# Nanobody variants against Yersinia DNA polymerase V

Target, DNA polymerase V from Yersinia: MARRQDVPIAFIASIVIEPSGRKVVTTARFITELEKVNHHYSPSQANDYIVRYERNWKLLEEKDNGLNTYFMFNSY

Starting nanobody (numbered sequentially): QLQLVESGGGLVQAGGSLRLSCTASGSTLYMGWFRQGPGKEREFVAYIVVSSGSTYYADSVKGRFTISRDNAKNTLYLQMNSLKSEDTAVYYCAAEPEYSDHKDVWGKGTRVTVSS

Predicted complex (target, then binder):
Amino acid sequence: MARRQDVPIAFIASIVIEPSGRKVVTTARFITELEKVNHHYSPSQANDYIVRYERNWKLLEEKDNGLNTYFMFNSY
Amino acid sequence: QLQLVESGGGLVQAGGSLRLSCTASGSTLYMGWFRQGPGKEREFVAYIVVSSGSTYYADSVKGRFTISRDNAKNTLYLQMNSLKSEDTAVYYCAAEPEYSDHKDVWGKGTRVTVSS
Repeated sequence: MARRQDVPIAFIASIVIEPSGRKVVTTARFITELEKVNHHYSPSQANDYIVRYERNWKLLEEKDNGLNTYFMFNSY
Repeated sequence: QLQLVESGGGLVQAGGSLRLSCTASGSTLYMGWFRQGPGKEREFVAYIVVSSGSTYYADSVKGRFTISRDNAKNTLYLQMNSLKSEDTAVYYCAAEPEYSDHKDVWGKGTRVTVSS
């Protein structure tokens, strides 16, 4: 049931749009969406995916428990 | 608005045990505990990911503290055993709401004092 293309789909599903239009993903939300598609990531694995493969996203808040917040960098 | 209500703090002798509770008013993606000792920065203690039930602990509390959750009651527990003086702190419940806002919500904290 779990397919490798499900991971980017879960990432898109985890995006929250703030009233300002800013797009945000939290590590906890991404893990939750991954679970829905039978991917079981630790916080470390989820954060590594974002840093490695979601190149338009930047760290907004880092916590010592690894449940971070990321926002989409919009240059235009 | 998600609200978190903590209870269970108090004074306990070193080597003793104490159980903290935190009830959430709504659905959460994770629930956890942080603590702030005298003159120190707030630090992570433990959390649970609601969807998977996976638990995570700071190294300083592994083997002594156990986090658990009653899903039906939206209630988080922290069983603290073998307490040490360095565990003295205000313990804060924290959670990320599942709906509406992505920012963590914090309880008011419950004080734990470990005497020698």

All structures and effects on binding were computed, and none was tested experimentally.

## Trial 1. Positions 29 and 96

The nanobody was edited from L to Y at position 29 and E to Y at position 96. L29 had rested against target A28, R29 and T32, while E96 had hydrogen-bonded to target T26 and formed a salt bridge with target R29. Predicted affinity was far lower, and the starting design remained the parent. No reliable complex emerged; crowding by the rings or loss of the charge pair may have been responsible.

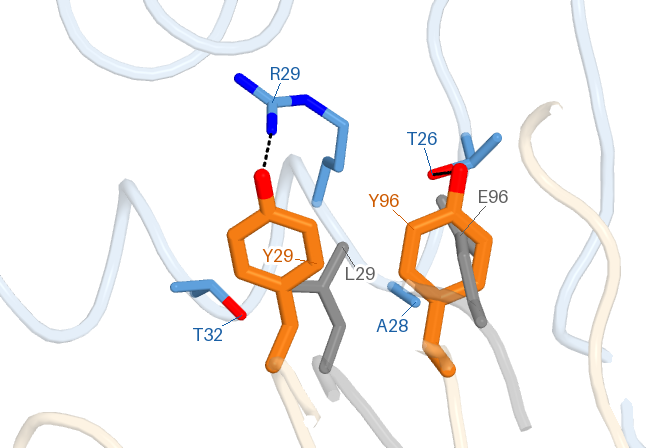
Binder L to Y at position 29 and E to Y at position 96, with old side chains gray, new ones orange, and target T26, A28, R29 and T32 blue. Each close-up shows one of several predicted models, with close polar atoms joined by dashes; a bond that most other predictions lack is treated as absent in the text.

## Trial 2. Positions 49 and 97

The edits were V to S at position 49 and P to M at position 97. V49 had grazed target I31, and the P97 backbone had hydrogen-bonded to target R29. The variant fell far below the parent in predicted affinity and was dropped. Its placement was uncertain, but serine may have suited the nonpolar I31 poorly, or removing proline may have loosened the loop.

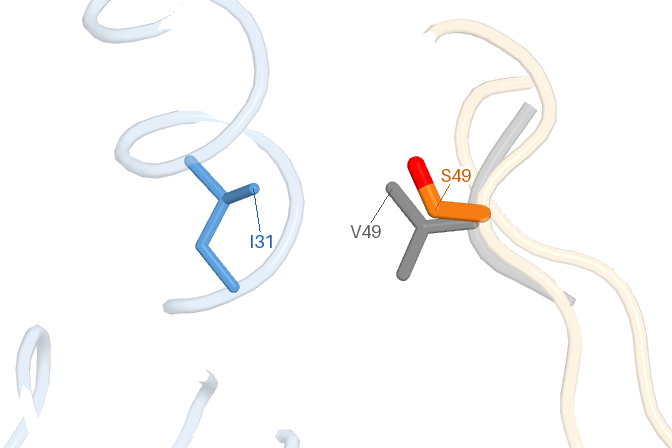
Binder V to S at position 49 near target I31, with the variant superimposed on the parent's pose.

## Trial 3. Positions 98 and 101

This trial combined E to D at position 98 with D to Q at position 101. E98 had made a backbone hydrogen bond to target R29, which D101 only brushed. Predicted affinity was higher, and the variant became the parent. D98 kept the bond, the backbones of binder Q101 and Y99 also bonded to R29, and binder H102 gained contact with target T69. Together, the edits may have settled the loop around the arginine.

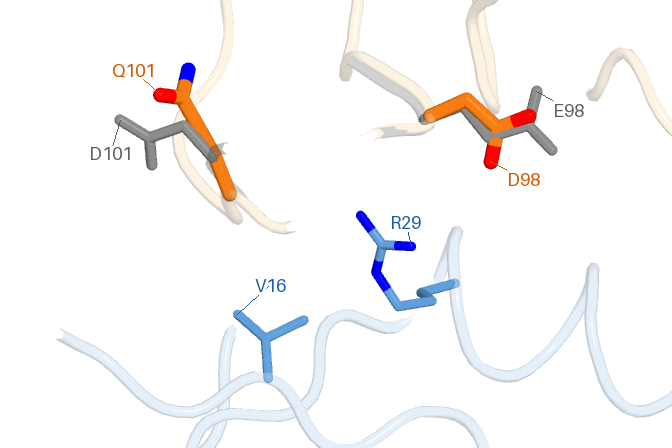
Binder E to D at position 98 and D to Q at position 101, with target V16 and R29.

## Trial 4. Positions 99 and 102

The parent received Y to R at position 99 and H to G at position 102. The Y99 backbone had bonded to target R29; H102 had hydrogen-bonded to target E18 and lain against V24 and T69. The pair gave much lower predicted affinity and was discarded. Both new residues made only glancing contact, and binder P97 and D98 lost their bonds to R29, although Q101 reached target E18. Loss of the ring, or positive charge near R29, probably disturbed the loop.

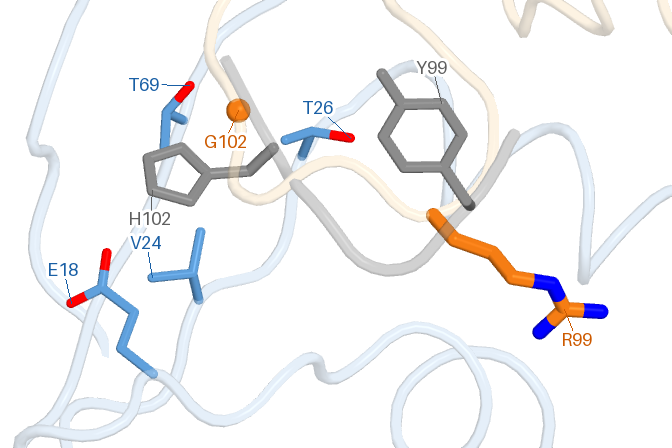
Binder H to G at position 102 and Y to R at position 99, with target E18, V24, T26 and T69.

## Trial 5. Positions 98 and 102

Next came D to Q at position 98 and H to Y at position 102. D98 had bonded to target R29 through its backbone, and H102 had contacted target E18, V24 and T69. With higher predicted affinity, this variant replaced the parent. Q98 kept the backbone bond, while Y102 preserved the histidine's contacts, including the E18 hydrogen bond, and added target T26. Binder E96 regained its salt bridge to R29, and Y99 lost its bond there. The larger ring plausibly covered the target's strands better, though neither edit was tested alone.

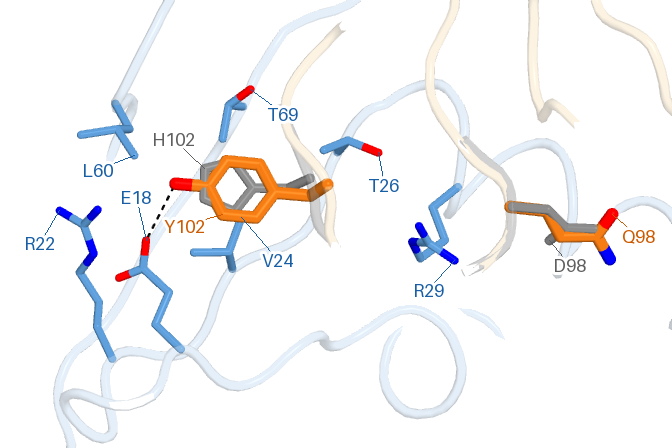
Binder H to Y at position 102 and D to Q at position 98, with target E18, V24, T26, R29 and T69.

## Trial 6. Positions 52 and 56

The edits were S to A at position 52 and Y to F at position 56, where the old residues had touched target E35 and P43, respectively. Predicted affinity was far lower, and neither edit was kept. A52 and F56 retained those contacts, leaving the result unexplained. Each edit removed a hydroxyl group, which may have mattered for solvation or local conformation.

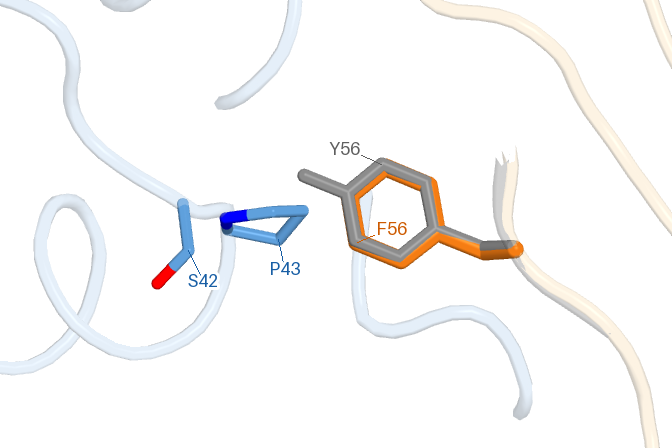
Binder Y to F at position 56 beside target S42 and P43.

## Trial 7. Positions 29 and 51

This variant carried L to F at position 29 and S to R at position 51. Both sites faced a target helix, L29 at A28, R29 and T32, and S51 at T32 and E35. The parent was retained because the variant's predicted affinity was much lower. No dependable binding orientation was found, possibly because the helix left too little room for larger side chains.

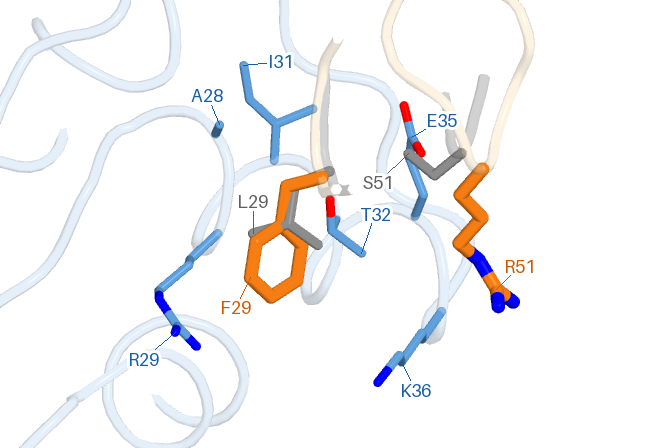
Binder L to F at position 29 and S to R at position 51, with target A28, R29, T32 and E35.

## Trial 8. Positions 51 and 52

Here S to R at position 51 accompanied S to G at position 52. Both serines had touched target E35, and S51 had also met T32. Predicted affinity dropped sharply, so the parent stood. The complex could not be modeled with confidence. Although arginine can pair with glutamate, its bulk or the flexibility of glycine may have outweighed any attraction.

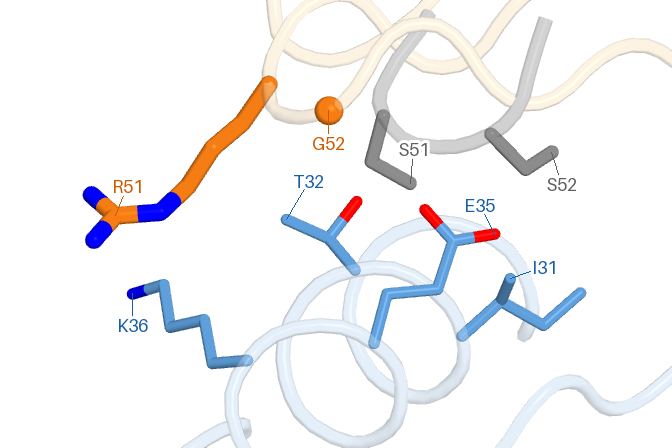
Binder S to R at position 51 and S to G at position 52, with target I31, T32, E35 and K36.

## Trial 9. Positions 29 and 51

The nanobody was edited from L to S at position 29 and S to Y at position 51. L29 had covered target A28, R29 and T32, and S51 had adjoined T32 and E35. Much lower predicted affinity ruled the variant out. S29 scarcely reached the helix, while Y51 lay against target T32, E35 and K36. Binder Y30 gained contact with target A28 and S52 bonded to E35, but binder Y47 lost its bond to the target N65 backbone. The additions apparently could not offset the lost packing and bond.

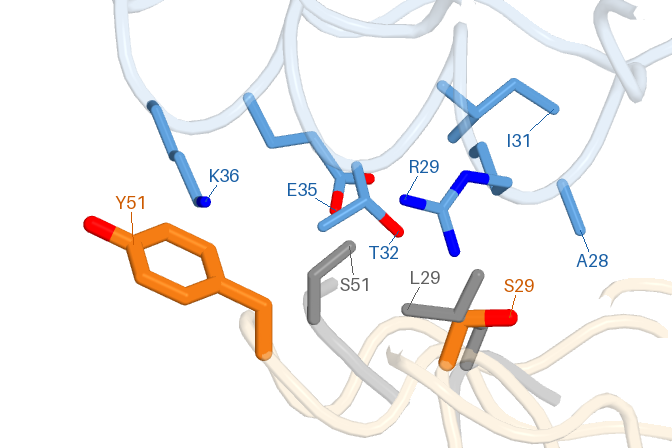
Binder S to Y at position 51 and L to S at position 29, with target A28, R29, T32, E35 and K36.

## Trial 10. Positions 29 and 102

This trial paired L to E at position 29 with Y to H at position 102. L29 had sat against target A28, R29 and T32, and Y102 against target E18, V24, T26 and T69. Predicted affinity was far lower, and the pair was set aside. No convincing pose was obtained. Because earlier parents had accommodated histidine, a charge in place of the nonpolar leucine seemed the likelier main cause.

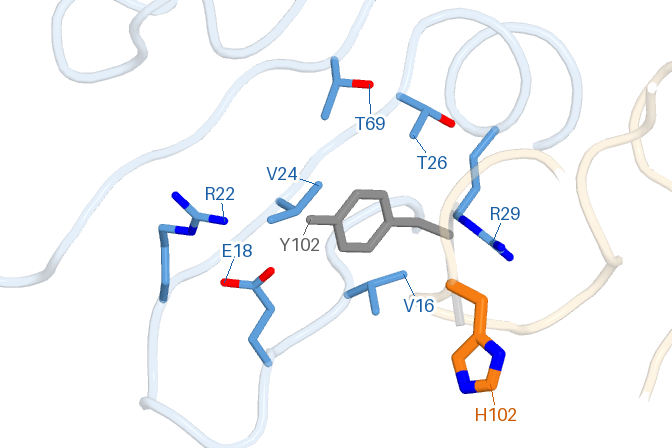
Binder Y to H at position 102, overlaid on the parent's pose, with target E18, V24, T26 and T69.

## Trial 11. Positions 47 and 96

The edits were Y to L at position 47 and E to W at position 96. Y47 had contacted target P43, N65 and L67, bonding to the N65 backbone, and E96 had engaged target T26 and R29. The variant had lower predicted affinity and was not retained. It adopted a different pose, with L47 against target I9 and I12 and W96 against I12. Trading polar contacts for hydrophobic side chains may have favored this other patch.

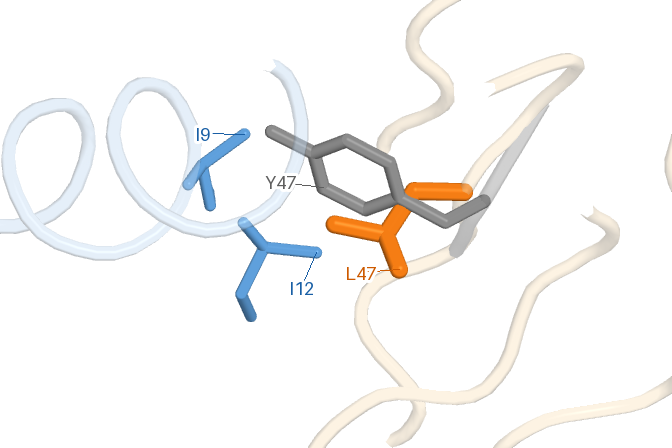
Binder Y to L at position 47 near target I9 and I12, with the parent superimposed on the variant's pose.

## Trial 12. Positions 97 and 102

The parent received P to Q at position 97 and Y to P at position 102. The P97 backbone had bonded to target R29, while Y102 had bonded to target E18 and covered V24, T26 and T69. Predicted affinity declined, leaving the parent in place. Q97 kept the backbone bond and binder S100 added another to R29. P102 touched target V16, V24 and T26 but lost E18 and T69, which probably contributed to the decline.

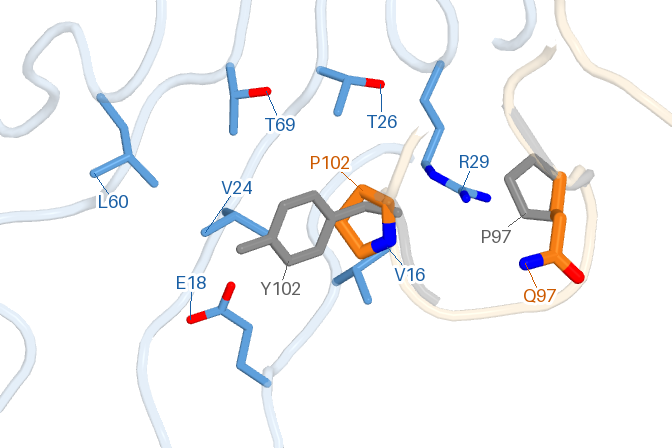
Binder Y to P at position 102 and P to Q at position 97, with target V16, E18, V24, T26 and R29.

## Trial 13. Positions 52 and 102

This variant combined S to R at position 52 with Y to D at position 102. S52 had touched target E35, and Y102 had spanned target E18, V24, T26 and T69. It was rejected for far lower predicted affinity. Its interface could not be reliably placed; aspartate may have been repelled by E18, or arginine may have crowded the helix.

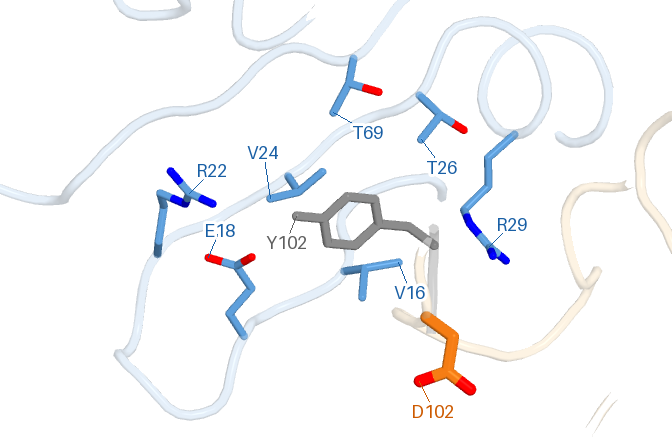
Binder Y to D at position 102, overlaid on the parent's pose, with target E18, V24, T26 and T69.

## Trial 14. Positions 101 and 102

Two starting residues were restored, by Q to D at position 101 and Y to H at position 102. In the parent, Q101 only skimmed target R29, whereas Y102 contacted target E18, V24, T26 and T69. Predicted affinity was lower, so Q101 and Y102 stayed. D101 remained marginal, and H102 kept the E18 bond and V24 contact but lost T26 and T69. This was consistent with a benefit from the larger ring, although position 101 could also have contributed.

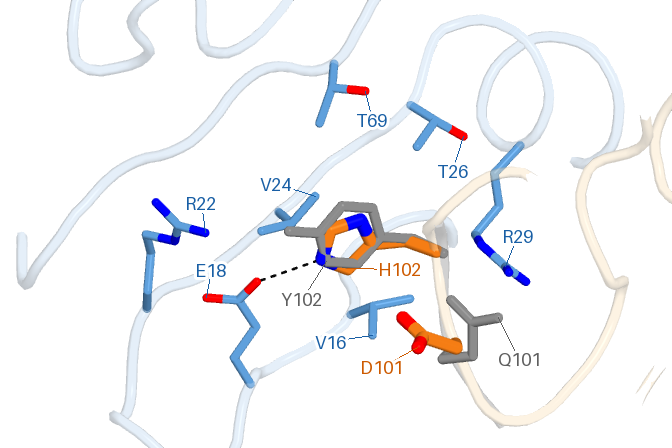
Binder Y to H at position 102 and Q to D at position 101, with target E18, V24, T26, R29 and T69.

## Trial 15. Positions 30 and 52

The edits were Y to E at position 30 and S to Y at position 52. Y30 had leaned on target L67, and S52 on target E35. Predicted affinity fell steeply, and the parent was kept. The model gave no trustworthy arrangement. Glutamate was probably a poor partner for the nonpolar L67, and tyrosine may have been too large for position 52.

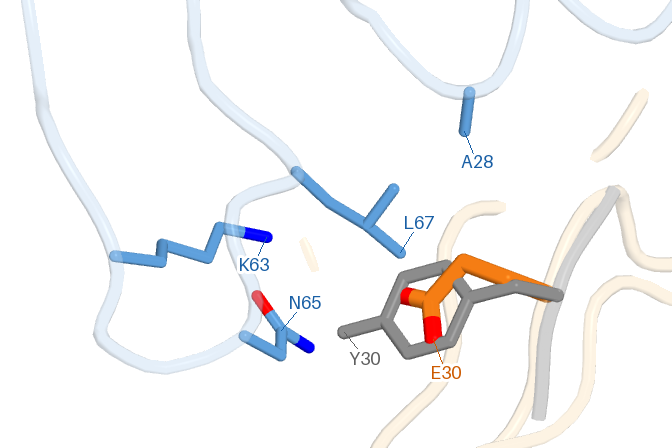
Binder Y to E at position 30, with target A28, K63, N65 and L67.

## Trial 16. Positions 49 and 100

This trial joined V to I at position 49 with S to G at position 100. V49 had lightly touched target I31, and S100 had no consistent target contact. Predicted affinity was higher, and both edits were carried forward. I49 packed against I31, G100 still lacked a steady contact, and binder S51 lost contact with target T32. The extra carbon of isoleucine plausibly filled a hydrophobic gap, although glycine may also have altered the loop.

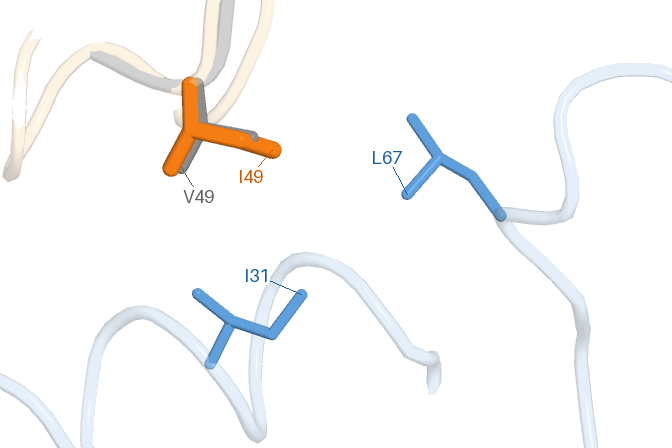
Binder V to I at position 49, with target I31 and L67.

## Final design and favored interface

The best design came from trial 16 and accumulated I49, Q98, G100, Q101 and Y102. Its interface was confidently modeled, and its predicted affinity was far higher than that of the starting nanobody.

Final sequence: QLQLVESGGGLVQAGGSLRLSCTASGSTLYMGWFRQGPGKEREFVAYIIVSSGSTYYADSVKGRFTISRDNAKNTLYLQMNSLKSEDTAVYYCAAEPQYGQYKDVWGKGTRVTVSS

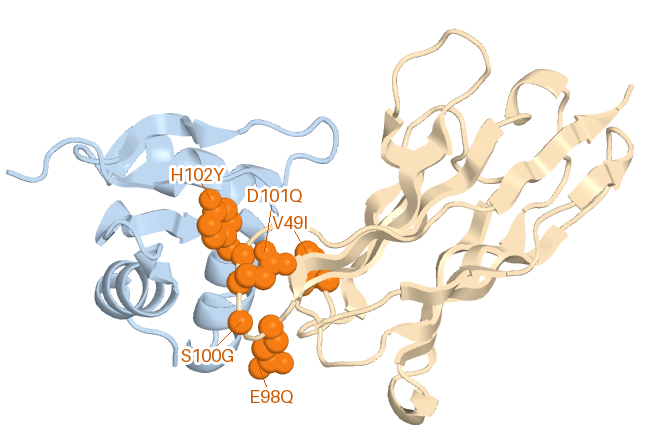
The whole final complex, with the target pale blue, the binder pale orange, and side chains differing from the start as orange spheres.

On the target's strands, the predictions favored tyrosine at binder position 102, where it bonded to E18 and covered V24, T26 and T69. They also favored glutamate at 96, linking target T26 and R29, and a loop presenting the backbone of positions 97 and 98 to R29. Along the target helix, the preferred binder residues were aliphatic at 29 and 49 (leucine and isoleucine) and small and polar at 51 and 52 (serine). The binder's aromatic Y30, F44, Y47 and Y56 together covered target P43, D64, N65 and L67, while binder D104 paired with target K63; F44 and D104 were never varied.

Because edits came in pairs, these individual preferences remained inferences. Within that limit, the predictions favored avoiding aromatic or polar residues at 29, bulk at 51 and 52, aromatics at 96, and glycine, proline or aspartate at 102, while keeping P97 and the tyrosines at 30, 47 and 56.